Mutating an antibody against a Streptomyces GIY-YIG nuclease family protein

Target sequence: MFYSVQTAQLRKSAEYLGTETFPGYCYVVLLPDETVKIGYSNTSETLQQRMKRLKRESEKDHGPGFEVLAVLPGGCAMEAVLHHRFYKSRIMGRGERFEFSDEIQDFLAAAPRLSLDLS

Starting antibody Fv: VH: QVQLVESGGGVVQPGRSLRLSCAASGFTRKILSMHWVRQAPGKGLEWVAVIRVYGGAKYYADSVKGRFTISRDNSKNTLYLQMNSLRAEDTAVYYCARRDSPDGSSNLKSYIWGQGTMVTVSS VL: DIQMTQSPSTLSASVGDRVTITCRASQSISSNLAWYQQKPGKAPKLLIYKASNLQSGVPLRFSGSGSGTEFTLTISSLQPDDFATYYCQQQLGMYTFGQGTKVEIK

Predicted structure:
């Protein structure tokens, strides 16, 4: 599922944290156990290749259930924003993992999107 | 307060089709996923299928893949299981179950289960 | 698929006994394991989620432990209401159940 970019929300995030000036992408993925991983990718690997690799690794280790929920600009800066924003949903001992809480679902429903070809 | 009620079970011949429904009532929080689980008479529980509410992804047990289709009517908050090419080994009580989204103050919520509907596949 | 193996298949016990049921996963599932209780003619009832978390309304005599591939459900002092069949379920992906453990009166 892809999210459309909403200029007003993206600008507010950028003005607060400056995230769009950072290289790379922040990804939000749903894992087979229905928890969320929020990570980032720099420009050393195409985003499509990284998502395909993560999907294959997840399916090899844990079966089906890996899904890309969102890809956002701003790399590690955007990742830092989301990790801070969703700290109450964070799974203890797993700094990249979160419960798929109402607040994360609401964010994804309202967030600006980038259109990517992940085929 | 949330109740799940399955319907559509019955006795059918092998090779025939049947559609199960699961209606939810009561006020509820956001849902992560909805499931079908079955139990053959005198046997253990077997997971059958899941649909994830966010994104609509569907997954099936190997024993039913290609024959069963899980679906959801968002406007009616109703879960379906379309069962085609039924076999004797599909005879079971079919339960629907839902997994609610945890909120920020609660890490996990339980599955909510229906009472089941019986499907008998016999000549 | 991740296979779940429960032991024992049947367990005879008396009221007051400490009962231990084990569940082994064919590969690591971290803590993604639930325990259910089922009585004849009834839907399963969730007891434990995420391996060790007690579901609301479940008596404190129930507890769960383990992670990775080995998991245990313990009933510290068996009560008459606890004679039932117990199932583990991995919830990492494909949601497979163990074959069940029937707890019977000795």
């Amino acid at each position: 599922m892809f999210y459309s970019v909403q200029t007003a929300q993206l600008r507010k995030s950028a003005e607060y944290l400056g995230t769009e000036t950072f290289p790379g992408y922040c990804y939000v993925v749903l894992l087979p156990d229905e928890t969320v991983k929020i990570g980032y990718s720099n420009t050393s690997e195409t985003l499509q290749q990284r998502m395909k690799r993560l999907k294959r690794e997840s399916e090899k280790d844990h079966g089906p259930g890996f899904e890309v929920l969102a890809v956002l600009p701003g790399g590690c800066a955007m990742e830092a924003v989301l990790h801070h924003r969703f700290y109450k949903s964070r799974i203890m001992g797993r700094g990249e993992r979160f419960e798929f809480s109402d607040e994360i679902q609401d964010f994804l429903a309202a967030a600006p999107r980038l259109s990517l070809d992940l085929s | 307060q949330v109740q799940l009620v399955e319907s559509g079970g019955g006795v059918v011949q092998p090779g025939r089709s049947l559609r199960l429904s699961c209606a939810a009532s009561g006020f509820t929080r956001k849902i992560l996923s909805m499931h079908w689980v079955r139990q053959a008479p005198g046997k253990g529980l077997e997971w059958v299928a899941v649909i994830r509410v966010y994104g609509g992804a569907k997954y099936y047990a190997d024993s039913v893949k290609g024959r069963f289709t899980i679906s959801r009517d968002n406007s009616k908050n109703t879960l379906y299981l379309q069962m085609n090419s039924l076999r004797a080994e599909d005879t079971a009580v079919y339960y629907c179950a839902r997994r609610d989204s945890p909120d920020g103050s609660s890490n996990l919520k339980s599955y909510i289960w229906g009472q089941g509907t019986m499907v008998t596949v016999s000549s | 698929d991740i296979q779940m193996t429960q032991s024992p298949s049947t367990l005879s016990a008396s009221v007051g006994d400490r009962v231990t049921i084990t569940c082994r996963a064919s590969q690591s599932i971290s803590s993604n394991l639930a325990w259910y209780q089922q009585k004849p003619g009834k839907a399963p009832k969730l007891l434990i989620y995420k391996a060790s978390n007690l579901q609301s309304g479940v008596p404190l005599r129930f507890s769960g432990s383990g992670s990775g591939t080995e998991f245990t459900l313990t009933i510290s002092s068996l009560q008459p209401d606890d004679f039932a069949t117990y199932y583990c379920q991995q919830q990492l992906g494909m949601y497979t159940f163990g074959q069940g453990t029937k707890v019977e009166i000795k």

The site on this GIY-YIG nuclease family protein was rich in acids: Glu34 and Glu67 on strands, Asp33 and Glu99 in loops, and Asp61, Asp102 and Asp106 in helices. Among them lay hydrophobic residues, including Leu69, Phe100 and Leu108. Antibody residues are marked VH or VL and numbered sequentially along each chain. All structures and outcomes here were computed, and none came from an assay.

The first design, VH G55M in CDR-H2, came out about level with the start in the prediction. Glycine had made no steady contact, while methionine lay against target Arg113. Nearby, VH Leu32 lost touch with target Glu34, and farther away VL Ile2 and Gln27 gained packing on target His62 and Asp61. The mutation was not kept.

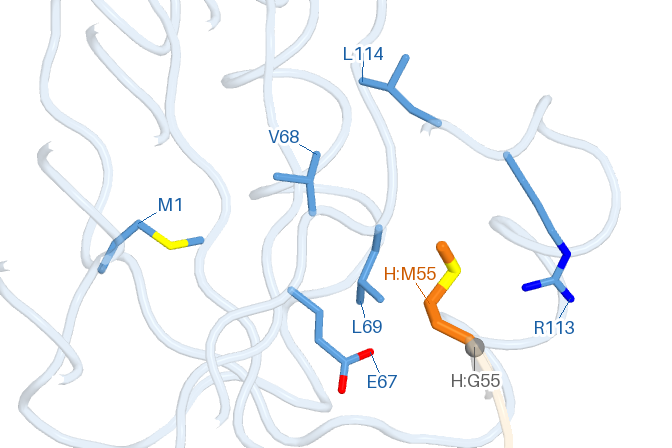
VH G55M near target Glu67, Leu69 and Arg113, with the old side chain gray, the new one orange and target residues blue. Only one of the repeated predictions is pictured each time, with dashes for its possible hydrogen bonds; the text follows the consensus of the predictions, so the two can differ.

Combining VH R52K with VL L92Q gave a far poorer predicted binder. In CDR-H2, Arg52 had formed salt bridges with target Glu34 and Glu67 and hydrogen bonds to the backbone of Leu31, Pro32 and Gly65. VL Leu92, in CDR-L3, had rested against target Asp33 and His62. Lysine keeps the charge but lacks arginine's broad, hydrogen-bonding guanidinium group. That may have mattered, though the model could not place this variant reliably and either mutation could have contributed.

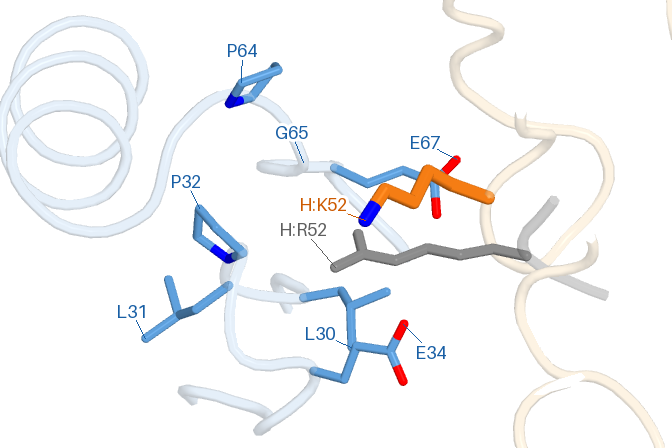
VH R52K among target Leu31, Pro32, Glu34, Gly65 and Glu67.

VH R99G with VL Q27F fell far behind the start in the prediction. Arg99, in CDR-H3, had also formed a salt bridge with target Glu34, and VL Gln27, in CDR-L1, had hydrogen-bonded to the backbone of target Asp61. Neither replacement offers a polar side chain for those roles. The new contacts were uncertain, and the two effects could not be separated.

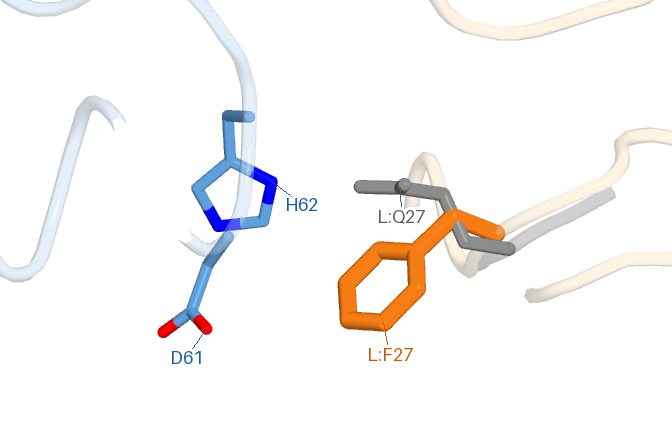
VL Q27F laid onto the earlier design's pose, beside target Asp61 and His62.

Next came VH R52M alone, and its predicted effect was strongly negative. Methionine is long and flexible, but it cannot supply arginine's salt bridges or donate hydrogen bonds to the target backbone. No dependable binding pose emerged, suggesting that bulk was not enough here.

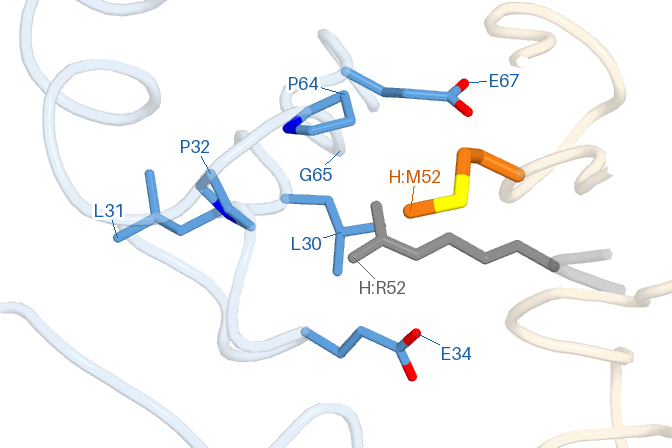
VH R52M near target Leu30, Glu34 and Glu67.

A design with VH R99T and VL L92Y was inferior to the start by the score. Threonine is short and neutral, so it could not reproduce the salt bridge to target Glu34. Tyrosine put a larger ring where leucine had met target Asp33 and His62. With the complex poorly defined, either change might explain the decline.

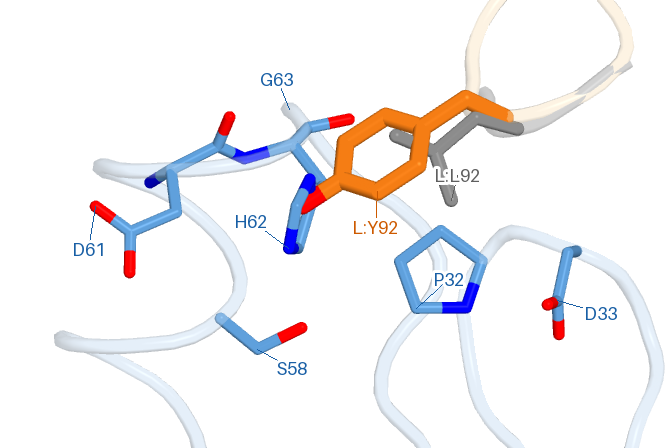
VL L92Y laid onto the earlier design's pose, near target Pro32, Asp33 and His62.

With VH R52P, the antibody was much less likely to bind, by the model. Proline offers neither charge nor hydrogen-bond donors to target Glu34, Glu67 and the neighboring backbone, and it may also have strained CDR-H2. The prediction did not settle on a trustworthy arrangement.

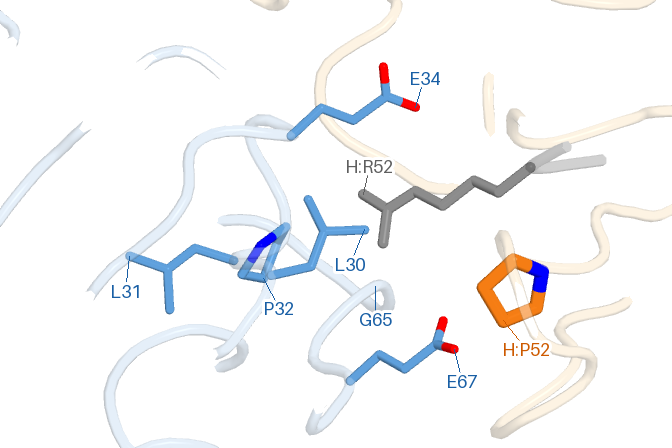
VH R52P beside target Pro32, Glu34 and Glu67.

VH R52H also came out far behind in the prediction. Histidine can hydrogen-bond, but it is shorter than arginine and usually neutral. It probably could not serve both target glutamates and the backbone at once, although its actual contacts remained unresolved.

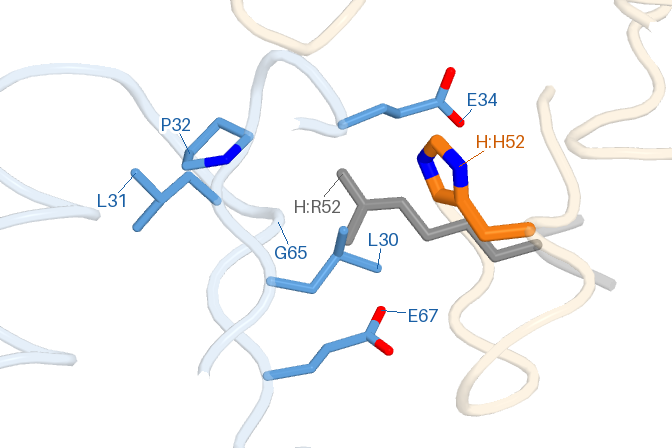
VH R52H laid onto the earlier design's pose, near target Glu34, Gly65 and Glu67.

For VL K50R, in CDR-L2, the predicted effect was roughly neutral. Arginine preserved lysine's salt bridge with target Glu99, so either positive side chain seemed to serve. Elsewhere, VH Ala57 lost its contact with target Glu67. The starting antibody remained the best design so far.

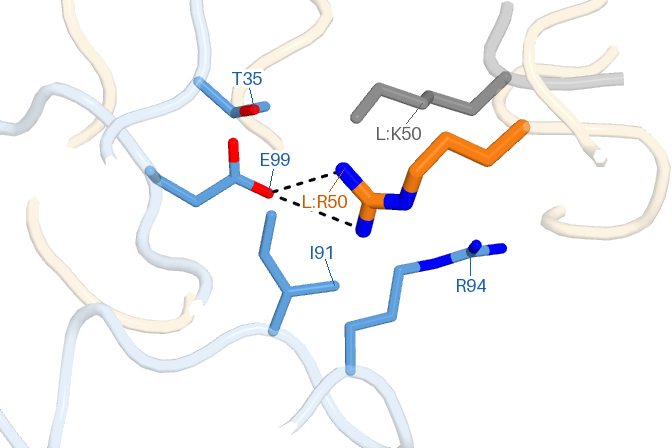
VL K50R near target Thr35, Arg94 and Glu99.

Together, VH L32F and VH G55E made a poorer predicted binder. Leu32, in CDR-H1, had fitted against target Glu34 and Phe100, where a bigger ring might crowd. Glutamate at position 55 brought negative charge near target Glu67. Both explanations are tentative, since the model gave no reliable placement.

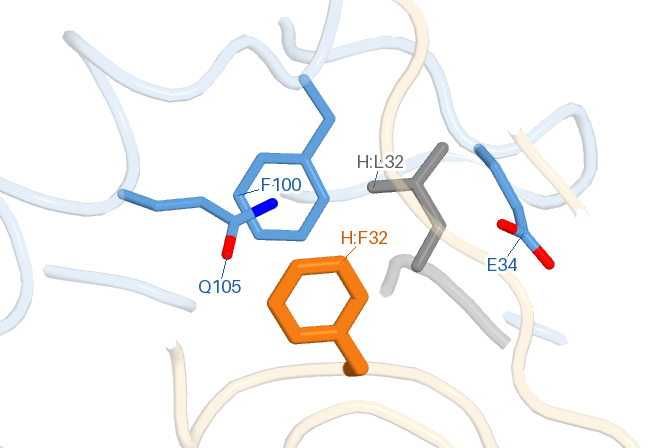
VH L32F beside target Glu34, Phe100 and Gln105.

VH Y54F with VH N107L came out ahead in the prediction. In CDR-H2, Phe54 kept tyrosine's contacts with target Leu69, Phe100 and Leu108 and added Ala109 and Arg113. Shedding the hydroxyl may have suited this largely hydrophobic patch. In CDR-H3, Leu107 lay against target Glu99, where asparagine had made no steady contact. VH Ser101 lost a hydrogen bond to target Gln105. Neither mutation could be credited alone, and both were kept in the best design so far.

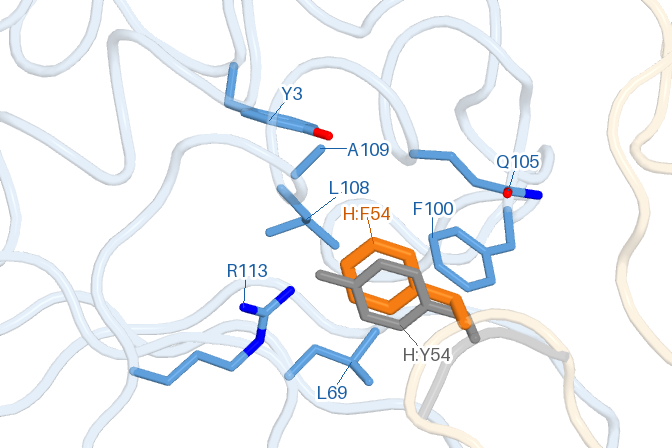
VH Y54F among target Leu69, Phe100, Leu108, Ala109 and Arg113.

On that background, VH R52H with VH K109T was far inferior by the score. Histidine again replaced the arginine bridging target Glu34 and Glu67, while threonine removed the charge that had paired CDR-H3's Lys109 with target Glu99. The binding geometry was uncertain. R52H alone had already caused a large drop, so this said little about K109T.

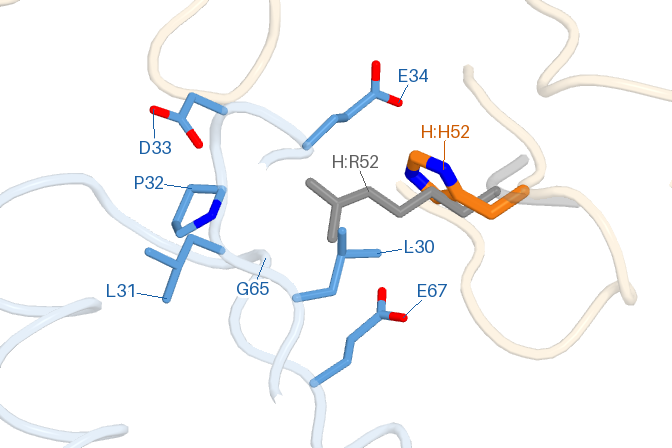
VH R52H laid onto the earlier design's pose, near target Pro32, Asp33, Glu34 and Glu67.

VH S101A, in CDR-H3, was a better predicted binder than the best design so far. Serine had hydrogen-bonded to target Asp102 and the backbone of Phe100 and Asp102, whereas alanine only grazed that stretch. VH Pro102 gained a main-chain hydrogen bond with target Asp102, and VH Arg99 lost its packing against target Glu34. Perhaps the loop settled more comfortably, but the contacts did not clearly explain the gain. Alanine was carried forward.

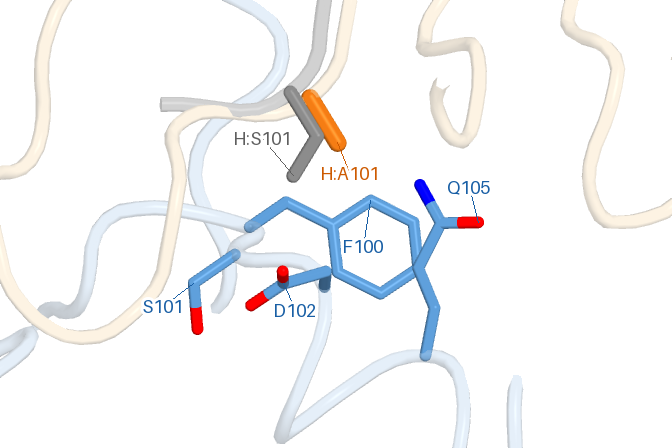
VH S101A beside target Phe100, Ser101, Asp102 and Gln105.

Adding VH G55T and VH D103T had a positive predicted effect. Thr55 touched and hydrogen-bonded to target Glu67, making a contact glycine had lacked. In CDR-H3, Asp103 had sat close to the like-charged target Asp102, and threonine replaced that likely repulsion with a hydrogen bond. VH Pro102 also gained contact with target Glu99. In exchange, VH Phe54 left target Ala109, and the backbones of VH Gly104 and VL Leu92 lost hydrogen bonds to target Asp102 and Asp33, respectively. Both threonines joined the best design so far, their separate contributions unknown.

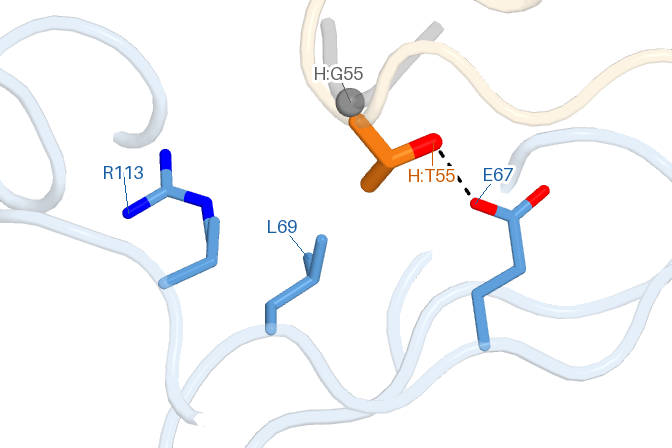
VH G55T near target Glu67, Leu69 and Arg113.

VH S33Y with VH A101M left the antibody far less likely to bind, by the model. Ser33, in CDR-H1, had hydrogen-bonded to target Glu34, and Ala101 had sat against target Ser101. Both replacements were much larger, so crowding was plausible, but no credible pose showed which was responsible. Neither was kept.

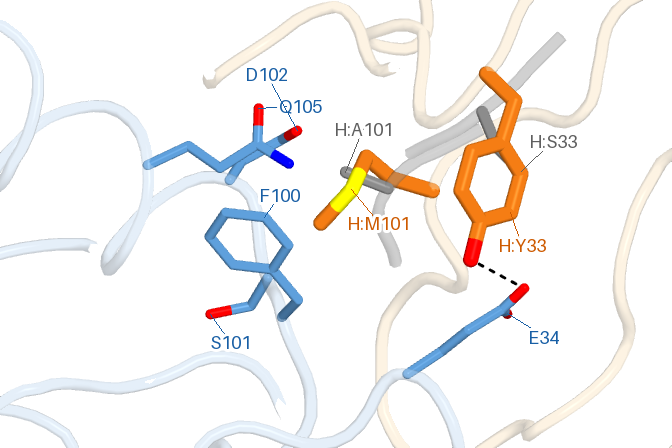
VH A101M and VH S33Y near target Glu34, Phe100, Ser101 and Asp102.

The best design overall carried VH Y54F, G55T, S101A, D103T and N107L, with VL unchanged. It was a far better predicted binder than the start, with a confidently modelled interface.

Final sequence: VH: QVQLVESGGGVVQPGRSLRLSCAASGFTRKILSMHWVRQAPGKGLEWVAVIRVFTGAKYYADSVKGRFTISRDNSKNTLYLQMNSLRAEDTAVYYCARRDAPTGSSLLKSYIWGQGTMVTVSS VL: DIQMTQSPSTLSASVGDRVTITCRASQSISSNLAWYQQKPGKAPKLLIYKASNLQSGVPLRFSGSGSGTEFTLTISSLQPDDFATYYCQQQLGMYTFGQGTKVEIK

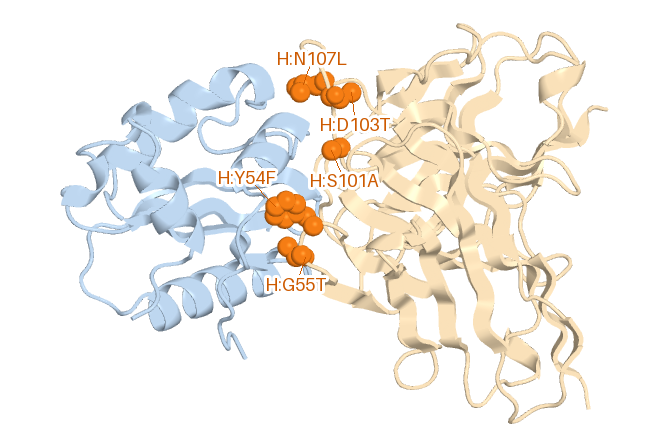
The final complex, with the target pale blue, the antibody pale orange and side chains that differ from the start as orange spheres.

Against this target, the predictions favored positive charge facing the acids. The clearest case was VH Arg52, bridging target Glu34 and Glu67 while bonding to the backbone, since every design that replaced it fell far behind. VH Arg99 also paired with target Glu34, VH Lys30 with Asp106 and VH Lys109 with Glu99, though none was tested alone.

Around those charges, the model favored phenylalanine at VH 54 against the hydrophobic patch, leucine at VH 107, and small hydroxyl side chains at VH 55 and 103 facing target Glu67 and Asp102. These preferences came from paired mutations, whereas alanine at VH 101 improved the prediction by itself. The changes to avoid were replacing VH Arg52 and, more tentatively, losing VH Arg99, placing acids beside the target's acids, or adding bulk at VH 32, 33 and 101.